# Shaping a minibinder against a Bacteroidota lipocalin

A phenylalanine sits in one loop of the target, a lipocalin family protein from Bacteroidota, with a proline and a tyrosine following close behind. The binder is a 64-residue miniprotein that starts without a reliably modelled position on this target. All structures and outcomes here are computed, and no experiment supports them.

Target sequence: MKNLLLIAAFFTLVLSSCRQQNALNISDYVDHWEISTTFKTYNNSTIKIDSIENEYKITDGYNQVLIVTTEKNPVFKQGKELTDLYSTKSLLIELDTLDNSITAETPSHSRLFRQLIAFSPDYGITPLDKGEKITFIRKDKNIWIVESDIYDFTFNGQLDFSTDQSWTNTINNY

Starting binder sequence: SKILRKLARAFSKFLRKNKLPKSLTVVIFEEGGKKFIEIDFDDGFTDEEMQAILEIADEVLFND

In silico complex, binder last:
């Protein structure tokens, strides 16, 4: 690829006086891609968002929090260390005790965000767009029924917030 | 990971400011005790755009 050759040559020249080289094409290093989706639930919590730094924290609070994170990571050939190539997409959901039914379109006490960590103009944390199809319906104090048909976040089921939980689904994409 | 977040922030700012609906693939890896960076540009980047991105990478990687 013309672009890869230009990059390699450029970094070699720049780094000859400093430090690090781009020696090889990425396709020569990556065996396959690993895609994992992790669901984490927190009770008695709230989300503190720093939009400038594209960061969030789960802290003590009064609400129920759902974090859904999809990561796309390379698995390197020869066990070479991956320090940090990632594409991470997250839903950051705070379900307020004053709400019994929530969608992205309607005003509510609950808060719904997406986070993107990637080399993209869409990097950041923003509220979910109106029209994005996600619903939460409260069945019980600690139980919600969720349906999501958002791109990259298609899932449905029952969430139980009585204890903090975490589970992950992983797919290998050759 | 702190370096990659700095790069992601800087690259996304540049891409957004210049209205470039394009993305990059960046890998940092170690081989022989040295760190390497590989940047793979999507089709459609101009030479000027690629040069600007490389200058941003240099600034982030070799300046505090």
């Amino acid at each position: 690829m013309k672009n890869l050759l230009l990059i390699a040559a450029f970094f070699t020249l720049v780094l000859s006086s400093c430090r690090q080289q781009n020696a090889l094409n990425i396709s020569d290093y990556v065996d396959h891609w690993e895609i994992s989706t992790t669901f984490k639930t927190y009770n008695n919590s709230t989300i503190k968002i720093d939009s400038i730094e594209n960061e969030y924290k789960i802290t003590d609070g009064y609400n129920q929090v759902l974090i859904v994170t999809t990561e796309k990571n390379p698995v390197f050939k020869q066990g070479k260390e991956l320090t940090d190539l990632y594409s991470t997409k997250s839903l950051l959901i705070e379900l307020d005790t004053l709400d019994n039914s929530i969608t992205a379109e309607t005003p509510s006490h609950s808060r719904l965000f997406r986070q993107l960590i990637a080399f993209s103009p869409d990097y950041g944390i923003t509220p979910l767009d109106k029209g994005e199809k996600i619903t939460f319906i409260r069945k019980d104090k600690n139980i919600w029924i969720v349906e999501s048909d958002i791109y990259d976040f298609t899932f449905n089921g029952q969430l139980d917030f009585s204890t903090d939980q975490s589970w992950t689904n992983t797919i290998n994409n050759y | 990971s702190k370096i990659l977040r700095k790069l992601a922030r800087a690259f996304s700012k540049f891409l957004r400011k210049n209205k470039l609906p394009k993305s990059l693939t960046v890998v940092i890896f170690e081989e022989g005790g040295k760190k390497f960076i590989e940047i793979d540009f999507d089709d459609g980047f101009t030479d000027e755009e690629m040069q600007a991105i490389l200058e941003i990478a240099d600034e982030v990687l070799f300046n505090d």

Each variant is built on the running best and compared with it. Residues belong to the binder unless marked as the target's.

## Variant 1

For p.Lys2Arg/p.Arg5Trp, the predicted interface is worse. Both positions lie in the first helix, which trades a positive charge for a bulky aromatic ring. Neither design docks convincingly, so contacts cannot explain the difference.

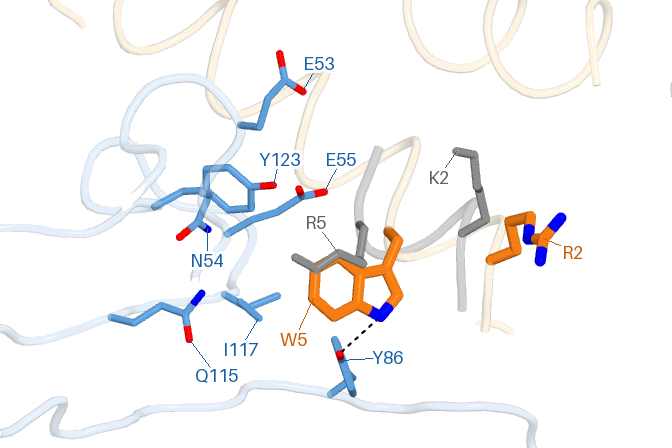
The p.Lys2Arg/p.Arg5Trp mutations near target Glu53, Glu55 and Tyr123, with old side chains gray, new ones orange and target residues blue. Each close-up shows one of several predicted models, with close polar atoms joined by dashes; only those that persist from model to model count as bonds in the text.

## Variant 2

Modelling p.Ser12Leu/p.Phe41Asp suggests that it impairs binding. The first helix loses a hydroxyl, and a loop swaps an aromatic ring for a charge. Again there is no dependable pose to interpret, and the starting design remains the running best.

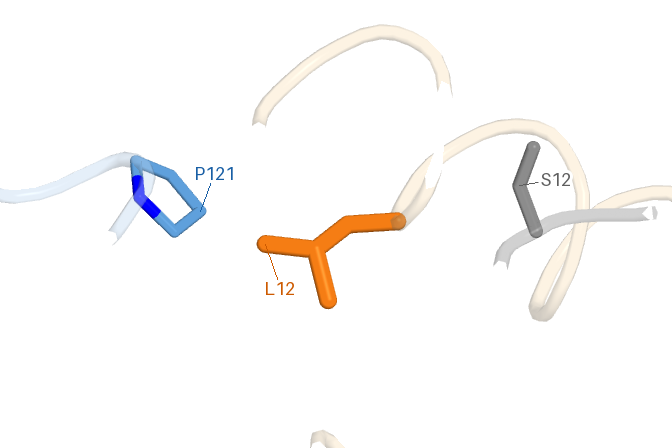
The p.Ser12Leu mutation beside target Pro121, with the old binder laid onto the new pose.

## Variant 3

Predicted affinity for p.Ala8Arg/p.Leu24Ile/p.Thr25Tyr goes up, making it the running best. A credible complex now appears. Arg8, in the first helix, lies against target Ile117, Ala118, Phe119 and Tyr123. Loop residue Ile24 touches target Phe119 and forms a backbone-to-backbone hydrogen bond with it. On the first strand, Tyr25 meets target Ile26, Trp33 and Leu85.

Arginine's long chain and tyrosine's ring plausibly cover nonpolar surface that alanine and threonine cannot reach, although the three mutations share the credit.

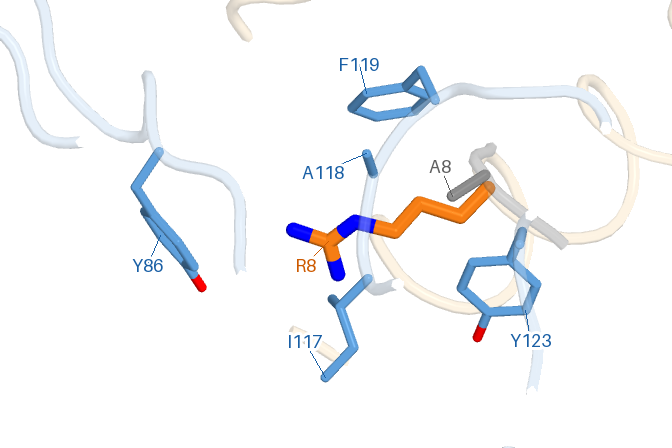
The p.Ala8Arg mutation with target Ile117, Ala118, Phe119 and Tyr123.

## Variant 4

Between p.Lys17Glu/p.Met50Lys and the running best, predicted binding strongly favors the running best. Neither Lys17 in the first helix nor Met50 in the second has a lasting target contact, yet the pose becomes unreliable. The altered charges may disturb the binder's own fold, but the contacts offer no explanation.

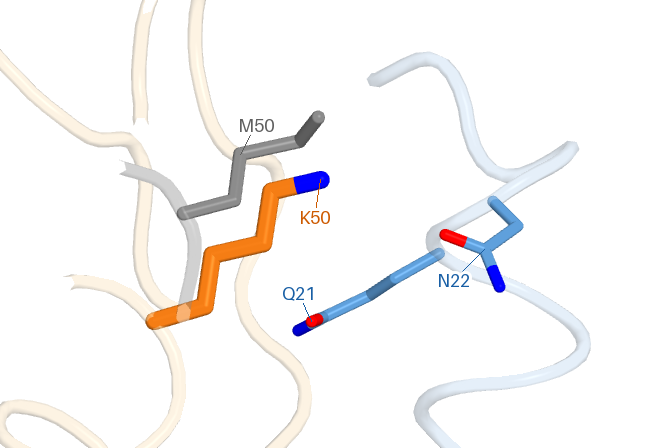
The p.Met50Lys mutation with target Gln21 and Asn22.

## Variant 5

The p.Val26Pro/p.Val27Ser/p.Leu54Ile variant is predicted to bind far worse, with no settled pose. In the running best, first-strand Val26 rests on target Phe119, Val27 on target Leu24 and Leu82, and second-helix Leu54 on target Gln21. Proline removes a backbone hydrogen-bond donor and serine removes nonpolar bulk, so damage to the strand is a likely cause.

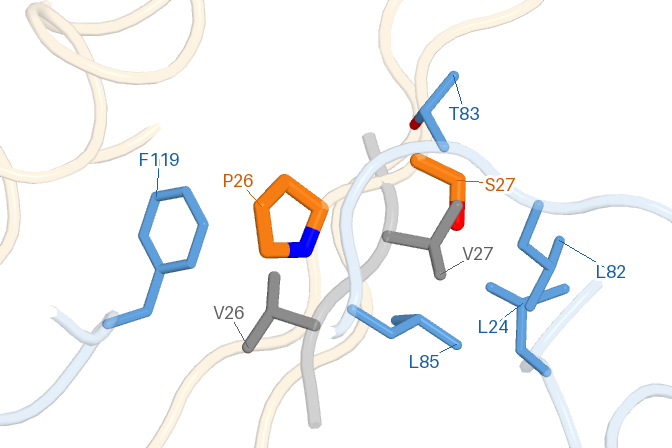
The p.Val26Pro/p.Val27Ser mutations with target Leu24, Leu82 and Phe119.

## Variant 6

In the model, p.Leu4Asp/p.Ile39Arg/p.Asp40Glu severely impairs binding and leaves the docking uncertain. Leu4 normally touches target Asp84 and Phe119, where a negative charge seems a poor fit. On the second strand, Ile39 pairs its backbone with target Leu24, while Asp40 contacts that leucine and hydrogen-bonds to the backbone of target Ile26. A charge at 39 or extra length at 40 could upset this arrangement.

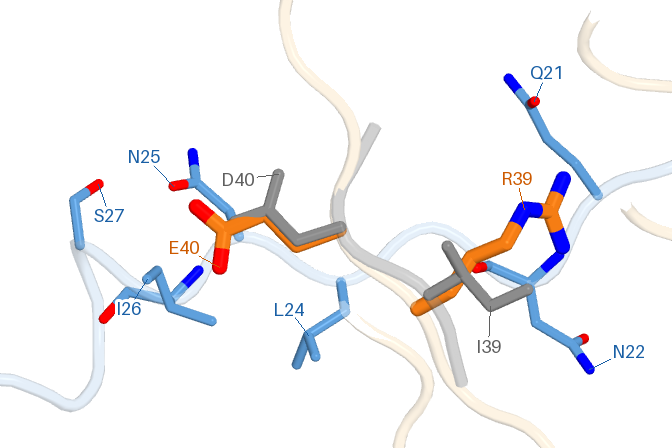
The p.Ile39Arg/p.Asp40Glu mutations near target Leu24 and Ile26, with the variant laid onto the earlier design's pose.

## Variant 7

Predicted affinity for p.Lys22Asn/p.Val26Met falls sharply, and no trustworthy pose remains. Loop residue Lys22 only grazes target Phe119, Ser120 and Pro121, whereas Val26 sits against that phenylalanine. Methionine is also nonpolar, so the loss may reflect a need for valine's compact, strand-favoring shape, though the loop mutation could contribute.

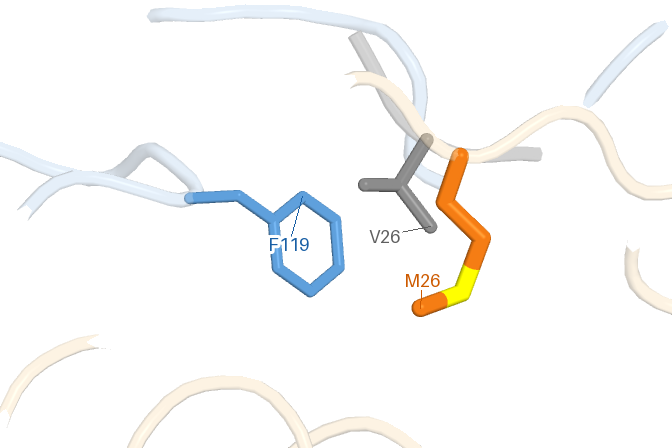
The p.Val26Met mutation beside target Phe119.

## Variant 8

Set against p.Lys19Gly/p.Val27Ser/p.Asp58Glu, the running best has a large predicted advantage. Loop residue Lys19 has no persistent target contact, and second-helix Asp58 just brushes target Leu15. Val27 is the only one well engaged, against target Leu24 and Leu82. Serine at 27 again accompanies a lost pose, suggesting that these leucines need a nonpolar partner.

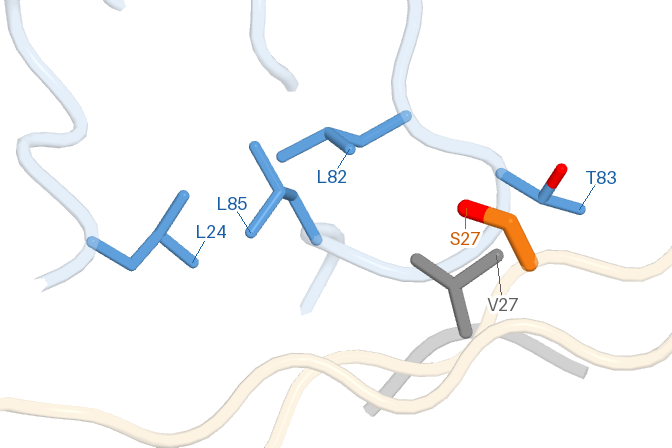
The p.Val27Ser mutation with target Leu24, Leu82 and Leu85.

## Variant 9

For p.Arg16Trp/p.Ile24Trp, the computed interface is far worse and loses its defined pose. Arg16, in the first helix, hydrogen-bonds to the backbone of target Pro121 and Tyr123, which tryptophan would struggle to reproduce. A large ring at 24 may also crowd the backbone pairing with target Phe119.

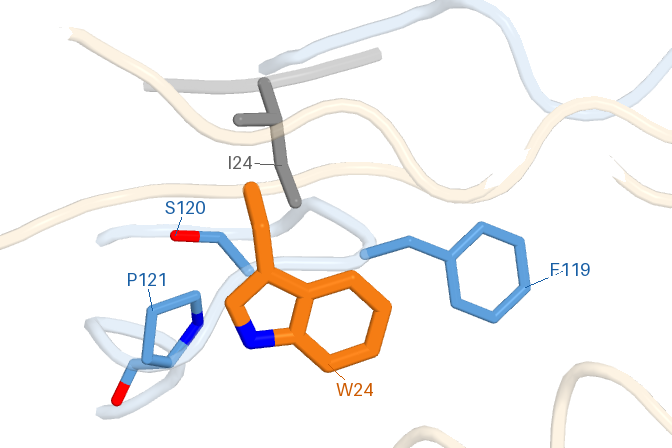
The p.Ile24Trp mutation with target Phe119, Ser120 and Pro121.

## Variant 10

When p.Ile39Trp/p.Asp40Phe/p.Met50Asn is modelled, binding appears greatly weakened and the placement is uncertain. Two large rings enter the strand that runs alongside target Leu24, and phenylalanine cannot supply Asp40's hydrogen bond to target Ile26. Met50 has no stable target contact, so any effect there is probably indirect.

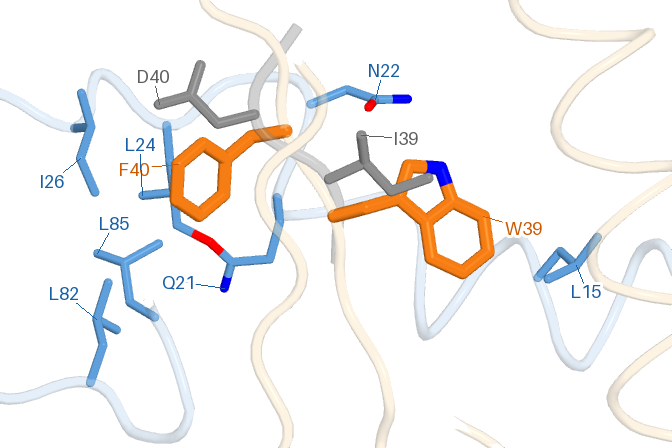
The p.Ile39Trp/p.Asp40Phe mutations with target Asn22, Leu24 and Ile26.

## Variant 11

Predicted affinity for p.Tyr25Trp/p.Ile39Val/p.Gln51Asn drops steeply, and the pose is no longer dependable. Tryptophan may be too wide for Tyr25's place among target Ile26, Trp33 and Leu85. Valine could in principle keep Ile39's backbone bond, and second-helix Gln51 scarcely reaches target Leu15. Even conservative mutations can be costly in combination.

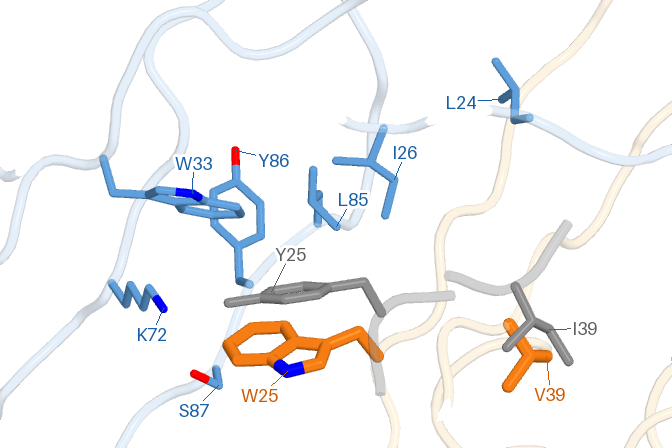
The p.Tyr25Trp/p.Ile39Val mutations with target Leu24, Ile26, Trp33 and Leu85.

## Variant 12

Comparing p.Leu15Gln/p.Glu38Phe/p.Phe41Met with the running best, predicted binding puts the variant far behind, without a firm pose. Glutamine makes Leu15's contact with target Ser120 and Pro121 more polar, and phenylalanine adds a rigid ring where second-strand Glu38 meets target Leu24. Phe41 makes no regular target contact but may support the fold. Any of these could be responsible.

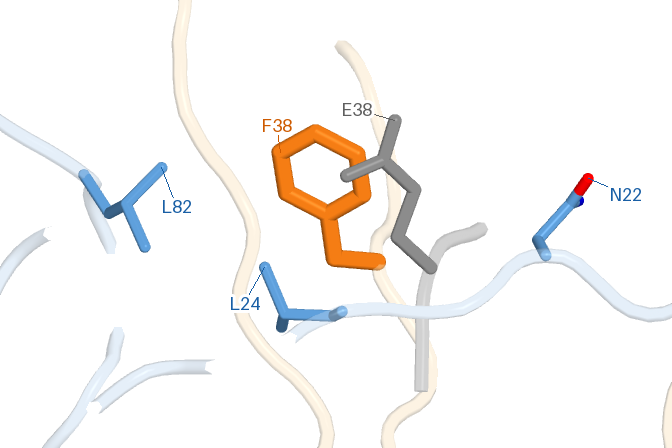
The p.Glu38Phe mutation near target Asn22 and Leu24, with the variant laid onto the earlier design's pose.

## Variant 13

The p.Leu4Met/p.Glu38Lys variant is predicted to bind better and becomes the running best. Met4 keeps leucine's contacts with target Asp84 and Phe119, while Lys38 touches target Asn22 as well as target Leu24. The pose shifts: Phe29 reaches target Leu82, Leu54 meets target Asn22, and Arg5 loses a salt bridge with target Glu53. The flexible side chains may permit a better overall seating, but their effects cannot be separated.

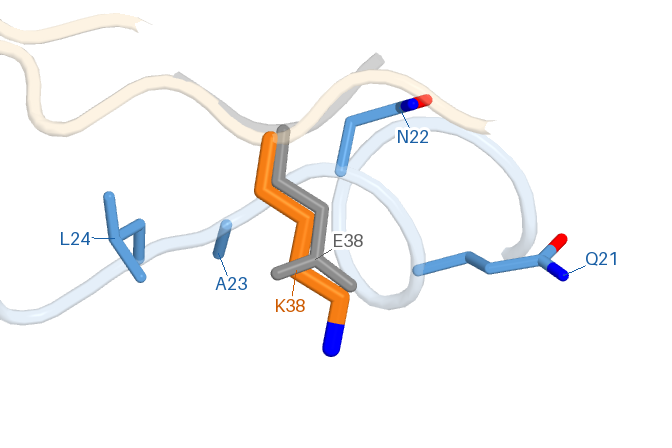
The p.Glu38Lys mutation with target Asn22, Ala23 and Leu24.

## Variant 14

As modelled, p.Ile24Leu/p.Val27Tyr/p.Asp40Met greatly impairs binding, and no clear pose survives. Position 24, beside target Phe119, reverts to the starting leucine, and tyrosine may overfill Val27's space between target Leu24 and Leu82. Methionine also removes the carboxylate with which Asp40 bonds to the backbone of target Ile26.

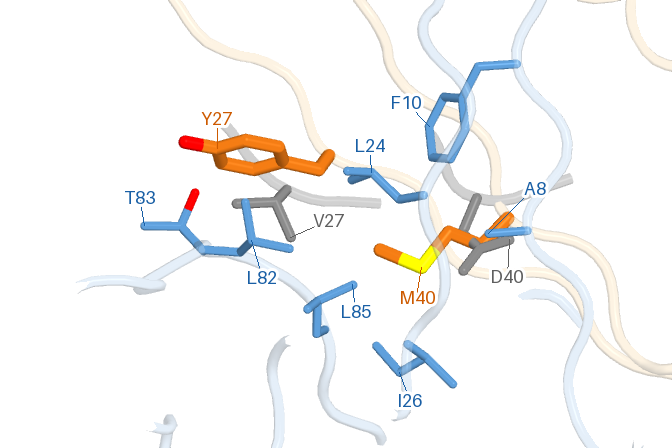
The p.Val27Tyr/p.Asp40Met mutations with target Leu24, Ile26 and Leu82.

## Variant 15

Predicted affinity for p.Ser23Asn/p.Glu30Pro/p.Asp40Ala goes far down, again with uncertain docking. Loop residue Ser23 only skims target Phe119 and Ser120. Glu30 has no consistent target contact, though proline could distort its strand. Alanine cannot make Asp40's side-chain hydrogen bond, and the poor showing of longer, larger and smaller replacements hints that aspartate's exact geometry matters.

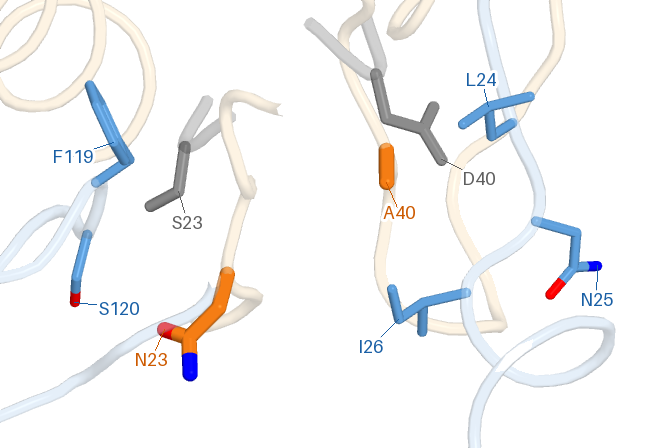
The p.Ser23Asn/p.Asp40Ala mutations with target Ile26, Phe119 and Ser120.

## Variant 16

Against the running best, p.Phe11Leu/p.Asp42Glu/p.Leu54Ile has a large predicted advantage and is carried forward. First-helix Leu11 still touches target Phe119, Ile54 still touches target Asn22, and loop position 42 still has no lasting target contact. The new contacts arise elsewhere, as Phe29 reaches target Leu24 and Tyr29.

Subtle repacking may seat the binder better, although the contacts do not fully explain so large a gain. Ile54 also appeared in variant 5, which points further toward the strand mutations as the problem there.

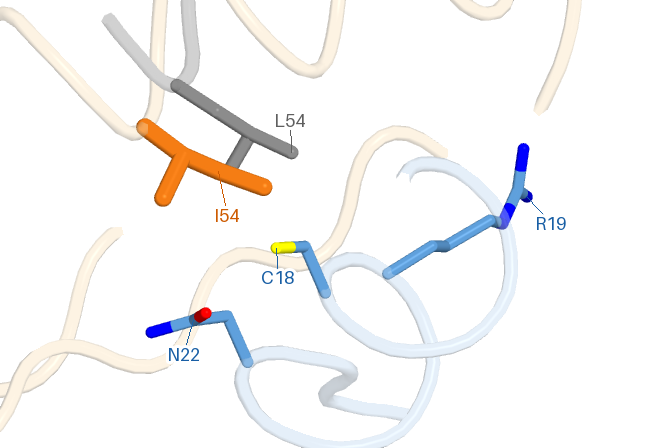
The p.Leu54Ile mutation with target Cys18, Arg19 and Asn22.

## Variant 17

For p.Arg16Thr/p.Ser23Thr, the predicted interface is worse. Thr23 preserves Ser23's hydrogen bond and packing with target Ser120. Thr16 still touches target Pro121 and bonds to its backbone, but loses arginine's bond to the backbone of target Tyr123. Its shorter reach is the likeliest explanation.

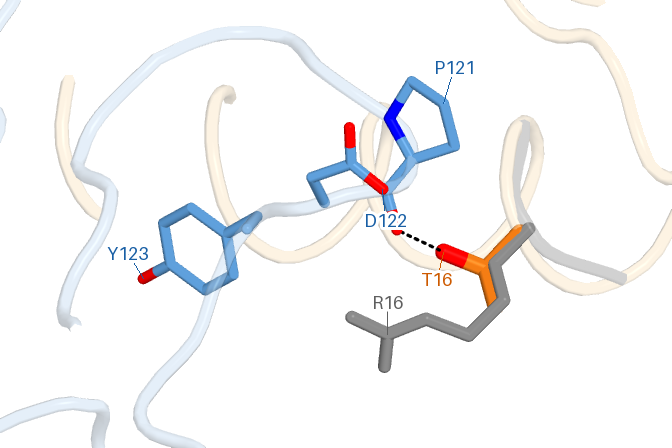
The p.Arg16Thr mutation with target Pro121, Asp122 and Tyr123.

## Variant 18

The model of p.Arg5Tyr/p.Leu7Ile/p.Arg8Ala indicates much weaker binding. Tyr5 gives up Arg5's salt bridge with target Glu55, instead bonding to the backbone of target Glu53 and Asn54 and touching target Asn54, Ile117 and Tyr123. Ile7 stays against target Phe119. Ala8 retains target Phe119 and Tyr123 but loses target Ile117 and Ala118.

Elsewhere, Val27 gains target Leu85 and Ile28 pairs its backbone with target Thr83, while Leu11 leaves target Phe119 and Tyr25 leaves target Ile26 and Trp33. The new contacts apparently cannot make up for those lost.

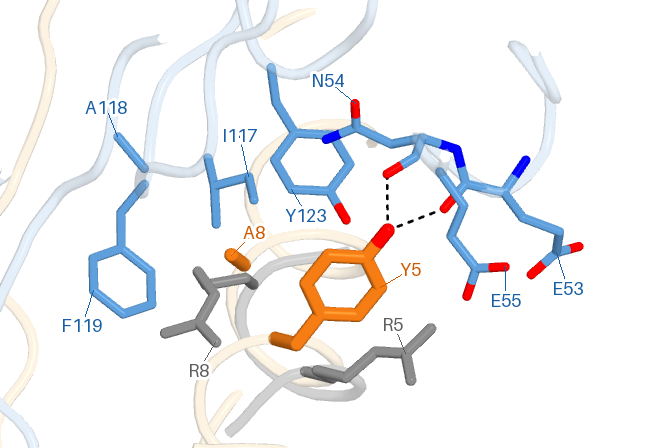
The p.Arg5Tyr/p.Arg8Ala mutations with target Glu55, Ile117, Phe119 and Tyr123.

## What this target wants from a binder

The best design overall is variant 16, which also carries the mutations of variants 3 and 13. Its interface is confidently modelled, and its predicted binding is far better than that of the starting design.

Final binder sequence: SKIMRKLRRALSKFLRKNKLPKSIYVVIFEEGGKKFIKIDFEDGFTDEEMQAIIEIADEVLFND

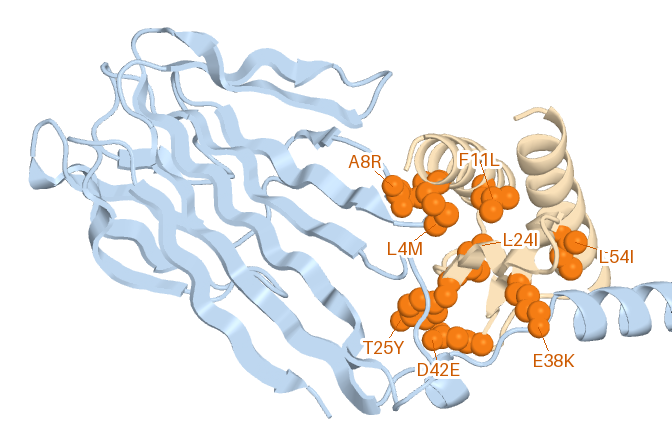
The whole final complex, with the target pale blue, the binder pale orange and side chains that differ from the start as orange spheres.

The predictions favor surrounding target Phe119 with medium-sized nonpolar side chains: Met4, Leu7, Leu11, Ile24 and Val26. Around these, they favor long arginines, with Arg8 lying across target Ile117 to Phe119 and Tyr123, Arg16 reaching the target loop's backbone, and Arg5 and Arg9 pairing with target Glu55 and Glu53, respectively. Leu15 covers target Pro121, while the small hydroxyl side chains of Ser12 and Ser23 hydrogen-bond to the same loop.

On the strands, the models favor Tyr25 against target Ile26, Trp33 and Leu85, and nonpolar Val27 and Phe29 against target Leu24 and Leu82. Ile39 pairs its backbone with target Asn22 and Leu24, Asp40 bonds to the backbone of target Ile26, and Lys38 and Ile54 meet target Asn22.

The predictions disfavor proline in the strands, bulkier replacements at 24 to 27 or 39, polar groups at the nonpolar contacts, shortening Arg8 or Arg16, and replacing Asp40. Because every variant combines mutations, these preferences remain inferences about individual positions.